The target is the large ribosomal subunit protein uL29 from Crocosphaera subtropica.

Target sequence: MALPKIEEVRQLSDEELAEEIIATKRELFDLRFQQATRQLENTHEFKHTRHRMAQLLTIERERQLNINQSSSTSAEEA

Starting minibinder: SGELVRLVRELIDDFADIGFEAAEVREDPREVLRWLREQRDRILRLIERKRRDHPDEMSRDDERELRRLLDDRYEAIVDEVRN

Predicted complex (target, then binder):
């Protein structure tokens, strides 16, 4: 399983991004559960999934900020 | 005794966050309810095992609080999904 590149995350629609965030949260939940019930032997997978989560949240935040920039950009074009 | 209880509380919080978010984006209600039941049962089994195997790390009061928290979160999410 290859690490997702942030550019691939940018290609997701708003709906796909929301779905991917939930899927990744479920994956992190399972890994944390494995940590609590027995020693997690795939700490590398835990790091990769955390990194994916950070990328998804970064893009989500950028899209929220883009709403504000859209208003400013329109004014500047005039 | 504080560490184990904190870890299980964090699992319950994660469970709730995912459940509410899934309900808000209107995932298939049957799939959401299936996931909720499965994870609730997994957490309950974890609490039972830790209570049995590590009673010095999880008291009877701790177990009761964790079960109540889990049940409260589960029912709130189920109500959200049905709404």
């Amino acid at each position: 399983m290859a690490l997702p590149k942030i550019e691939e995350v940018r290609q997701l629609s708003d709906e796909e991004l929301a779905e991917e965030i939930i899927a990744t949260k479920r994956e992190l939940f399972d890994l944390r559960f494995q940590q609590a019930t027995r020693q997690l032997e795939n700490t590398h997978e835990f790091k990769h999934t955390r990194h994916r989560m950070a990328q998804l949240l970064t893009i989500e935040r950028e899209r929220q900020l883009n709403i504000n920039q859209s208003s400013s950009t329109s004014a500047e074009e005039a | 005794s504080g560490e184990l209880v904190r870890l299980v509380r964090e699992l319950i919080d994660d469970f709730a966050d995912i459940g509410f978010e899934a309900a808000e984006v209107r995932e298939d209600p049957r799939e959401v309810l299936r996931w909720l039941r499965e994870q609730r049962d997994r957490i309950l089994r974890l609490i039972e095992r830790k209570r049995r195997d590590h009673p010095d790390e999880m008291s009877r009061d701790d177990e009761r609080e964790l079960r109540r928290l889990l049940d409260d979160r589960y029912e709130a999410i189920v109500d959200e999904v049905r709404n």

Every structure and every change in binding described here is a computed prediction, not a measurement.

The first variant combines D14E and D61R. In the binder's first helix, Asp14 forms a salt bridge with target Arg32, while Asp61, in its third helix, has no stable partner on the target. Predicted binding is essentially unchanged. Glu14 keeps the bridge and also reaches target Phe29, and Arg61 stays out of the interface. The starting sequence remains the working design.

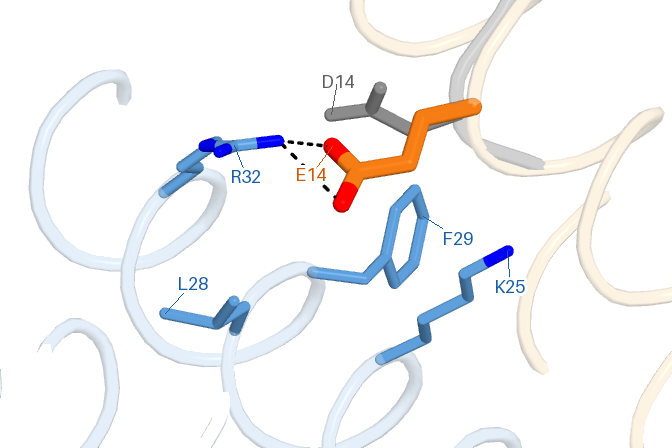
D14E is shown with target Lys25, Leu28, Phe29 and Arg32, the old side chain in gray, the new in orange and the target residues in blue. Each close-up shows one of several predicted models, with close polar atoms joined by dashes; only those that persist from model to model count as bonds in the text.

Next comes D14E alone, lengthening the acid paired with target Arg32. The score again holds level, and the mutation is dropped. The salt bridge survives, suggesting that the flexible arginine accommodates either length of acid.

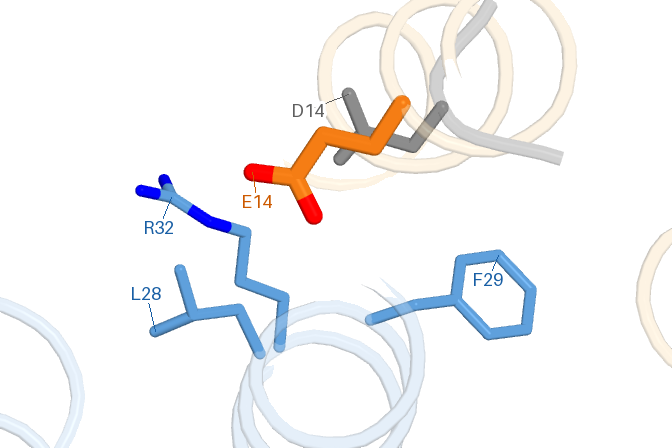
D14E beside target Leu28, Phe29 and Arg32.

W35F shrinks a tryptophan in the binder's second helix that rests against target Arg26. The modelled interaction gets weaker, so Trp35 stays. The complex cannot be modelled reliably, leaving no new contacts to inspect; perhaps the broad indole supports the arginine, or the binder's own fold, better than a phenyl ring can.

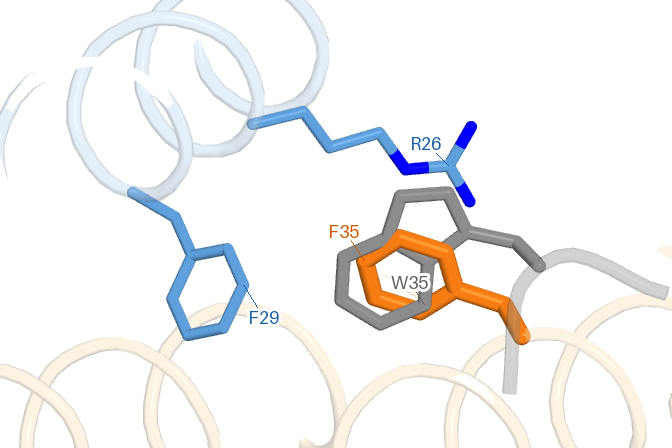
W35F with target Arg26 and Phe29.

E10R, F15Y and E27L arrive together. First-helix Glu10 and Phe15 only graze target Arg32 and Phe29, respectively, and Glu27, in the following loop, forms a salt bridge with target Arg26. This variant is superior by the score and becomes the working design. Leu27 lies against target Glu19 and Ile22, while binder Glu31 takes over the bridge to Arg26. Tyr15 remains marginal, and Arg10 puts a positive charge near target Arg32. Adding a hydrophobic contact while preserving a charge pair is a plausible explanation, though no mutation is isolated.

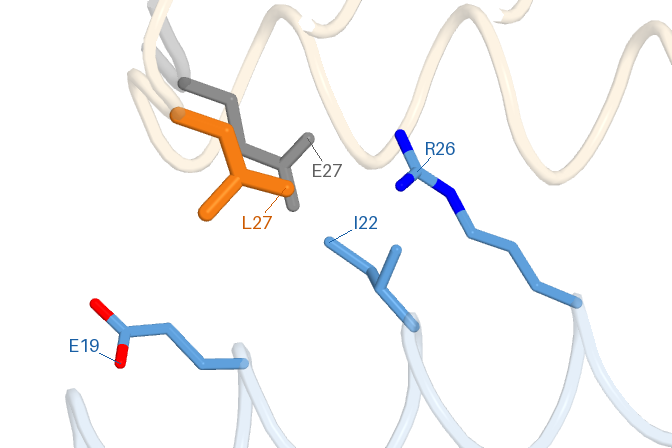
E27L among target Glu19, Ile22 and Arg26.

R10L, D14Q and K50F remove three binder charges: Arg10 near target Arg32, Asp14 bridged to it, and second-helix Lys50, which brushes target Ala36 and Thr37. Predicted binding hardly moves, and none is kept. Leu10 has no lasting contact, Gln14 hydrogen-bonds to target Arg32, and Phe50 skims target Ala36. The salt bridge looks replaceable, although opposing effects could be cancelling.

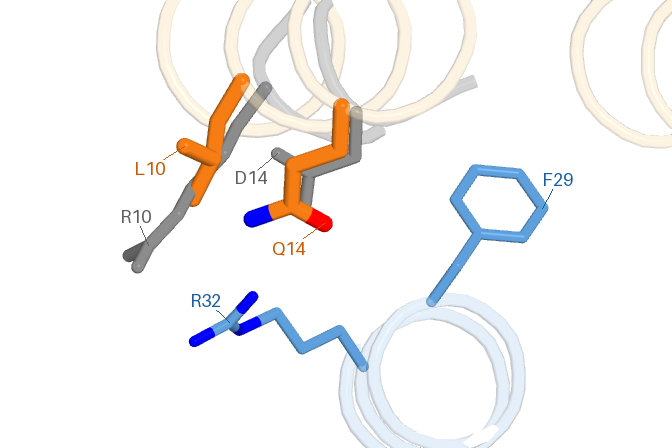
D14Q and R10L with target Phe29 and Arg32.

V25L enlarges a first-helix residue touching target Ala18 and Ile22, and its companion R73E reverses a third-helix charge outside the interface. The pair is inferior by the score and is set aside. Leu25 meets the same partners and Glu73 finds none, so the contacts do not explain the loss.

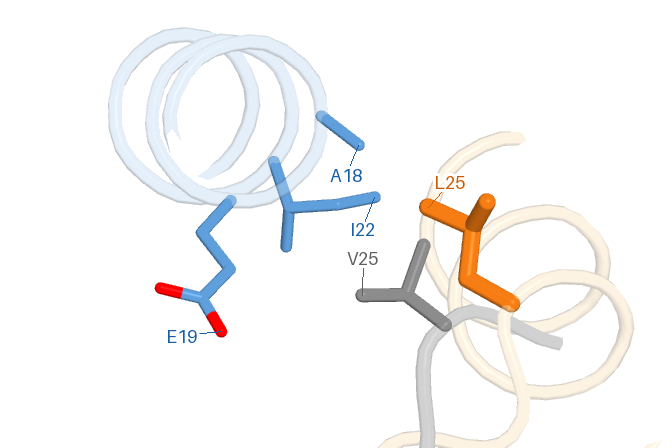
V25L near target Ala18, Glu19 and Ile22.

In L27M with Q39N, the residues replaced are the loop leucine on target Glu19 and Ile22 and a second-helix glutamine on target Phe29. The modelled interaction is about as strong as before, and the working design stands. Met27 retains only Ile22, and Asn39 still reaches Phe29, so both sites seem to tolerate a change within the same chemical class.

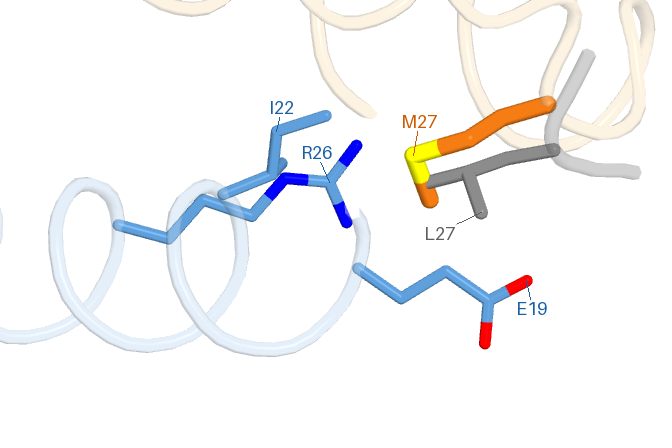
L27M with target Glu19, Ile22 and Arg26.

Another variant carries D17Q, I18D and Q39E. On the binder's first helix, Asp17 pairs with target Lys25, and Ile18 sits among target Lys25, Arg26 and Phe29; binder Gln39 touches that same ring. Predicted binding is much weaker, and the variant is discarded. No trustworthy binding arrangement emerges. Placing carboxylates around an aromatic ring probably carries a heavy desolvation cost, and the acid facing Lys25 is gone too, but these effects cannot be separated.

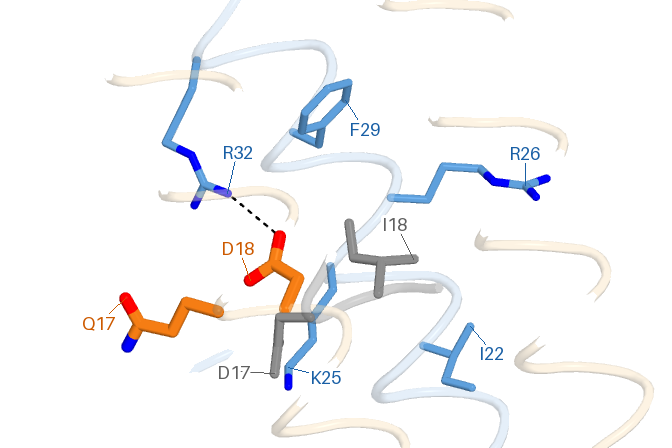
I18D and D17Q with target Ile22, Lys25, Arg26, Phe29 and Arg32.

I18S changes the same isoleucine, alongside R49H and K50R in the second helix, where Arg49 has no regular target contact and Lys50 lightly touches target Ala36 and Thr37. The modelled interaction gets weaker, so these are not retained. Ser18 contacts target Lys25 and hydrogen-bonds to its backbone, but loses Arg26 and Phe29. Binder Arg50 meanwhile lies against target Arg38. Lost nonpolar coverage, charge repulsion or both could be responsible.

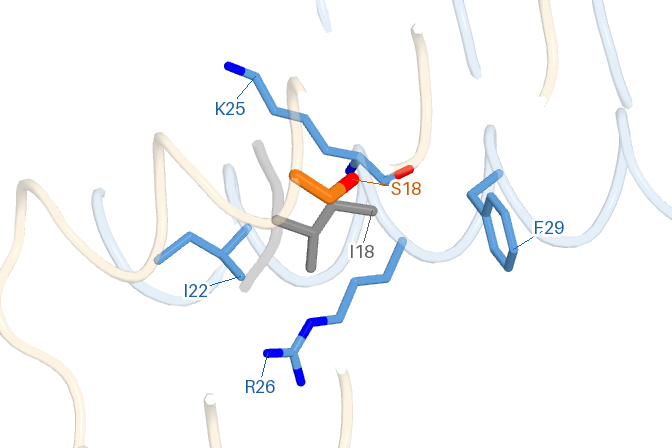
I18S amid target Ile22, Lys25, Arg26 and Phe29.

I18W and E21F put aromatic rings on successive turns of the first helix, replacing the isoleucine on target Lys25, Arg26 and Phe29 and a glutamate that touches target Ile22 and pairs with Lys25. Predicted binding is stronger, and both enter the working design. Trp18 covers target Ile22, Lys25 and Arg26 and hydrogen-bonds to the Ile22 backbone. Phe21 spreads across target Ala18, Ile21, Ile22 and Lys25. Together the rings probably bury enough nonpolar surface, including the hydrocarbon stems of the basic residues, to outweigh the lost salt bridge.

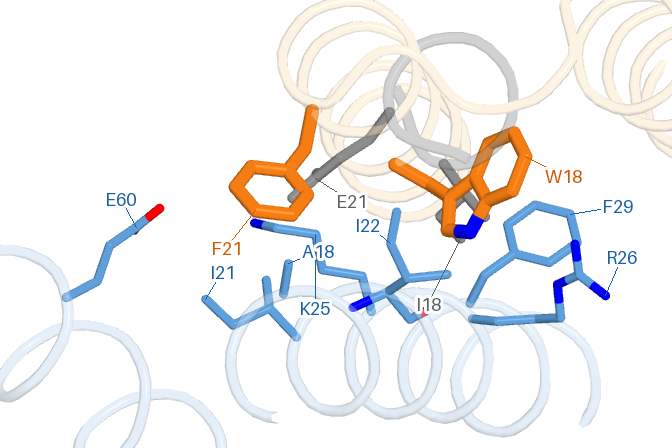
E21F and I18W with target Ala18, Ile21, Ile22, Lys25, Arg26 and Phe29.

D14V, on its own, replaces the binder aspartate that now touches target Phe29 while bridging to Arg32. The result is superior by the score and is carried forward. Val14 settles against target Leu28 and Phe29. This position apparently gains more from that hydrophobic patch than from an exposed charge pair, consistent with the indifference to glutamate and glutamine earlier.

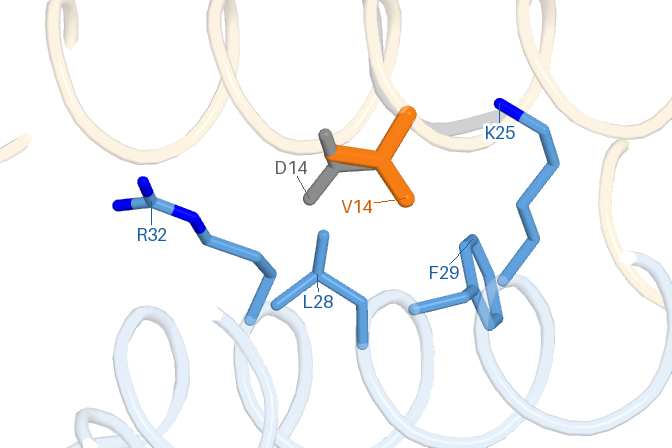
D14V beside target Lys25, Leu28, Phe29 and Arg32.

F21R and Q39I exchange the binder's ring over target Ala18, Ile21, Ile22 and Lys25, and its glutamine on target Phe29. The modelled interaction gets far weaker, and neither is adopted. Arg21 touches target Leu57 and the like-charged Lys25, while Ile39 still meets Phe29. Binder Val14 loses target Leu28 and Phe29, and Trp18 picks up target Leu28 and Met53. The first helix seems to shift, plausibly because arginine suits the phenylalanine's site poorly, though Q39I may contribute.

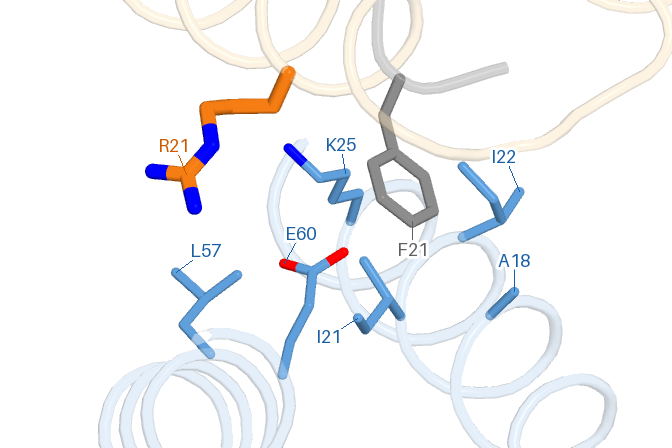
F21R with target Ala18, Ile21, Ile22, Lys25 and Leu57.

R10Q, V14M and L27V alter the binder's Arg10 on target Arg32, Val14 on target Leu28 and Phe29, and Leu27 on target Ile22. Predicted binding is weaker, leaving the working design as it is. Gln10 scarcely reaches Arg32, Met14 keeps valine's partners and adds Arg32, and Val27 holds Ile22. Binder Glu31 and Arg42 gain salt bridges, but Leu7, Tyr15 and Phe21 lose target Gln35, Phe29 and Ala18, respectively. The first helix may be less well seated, though no single mutation can be blamed.

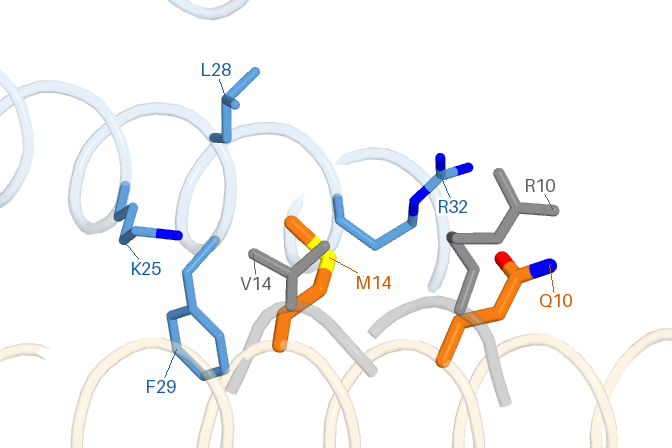
V14M and R10Q with target Lys25, Leu28, Phe29 and Arg32.

W18I and F21E restore the starting residues where the binder's rings cover the target helix from Ala18 to Arg26, and H54G changes a loop residue outside the interface. By the score this variant is greatly inferior, and it is rejected. Ile18 regains target Phe29 and Glu21 its bridge to target Lys25, but Val14 loses target Leu28. This supports the value of the aromatic pair, although glycine might also loosen the loop.

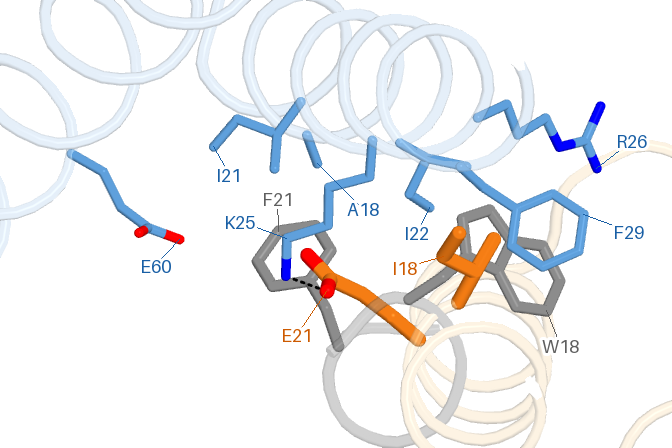
F21E and W18I with target Ala18, Ile21, Ile22, Lys25, Arg26 and Phe29.

The best design overall carries E10R, D14V, F15Y, I18W, E21F and E27L. Its interface is confidently modelled, and its predicted binding is far stronger than that of the start.

Final sequence: SGELVRLVRRLIDVYADWGFFAAEVRLDPREVLRWLREQRDRILRLIERKRRDHPDEMSRDDERELRRLLDDRYEAIVDEVRN

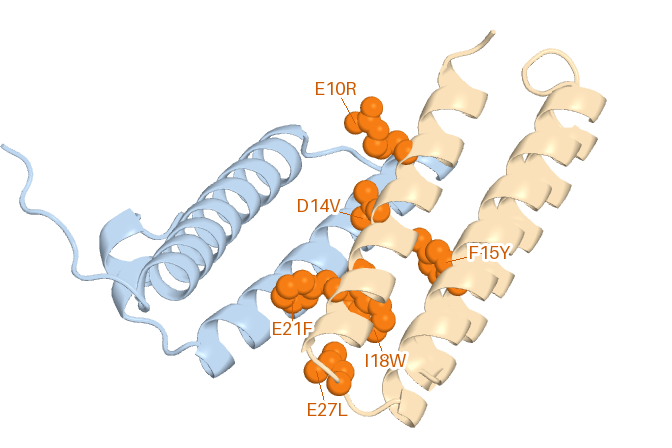
The whole final complex, with the target pale blue, the binder pale orange and side chains that differ from the start as orange spheres.

The predictions favor a binder that lays a hydrophobic face along this target's helix, despite the target's many charges. That means large aromatics at binder positions 18 and 21 around target Ile22 and Lys25, a compact valine at 14 on target Leu28 and Phe29, and leucine or methionine at 27 against target Ile22. Binder Trp35 is best retained beside target Arg26 and Phe29. Binder Leu11, Ile43 and Leu46 between them cover target Phe29 and Phe33, though no variant tests them. The salt bridges from positions 14 and 21 appear expendable. The things to avoid, judging mostly from combined mutations, are a smaller ring at 35, small polar or acidic residues at 18, and charge of either sign at 21.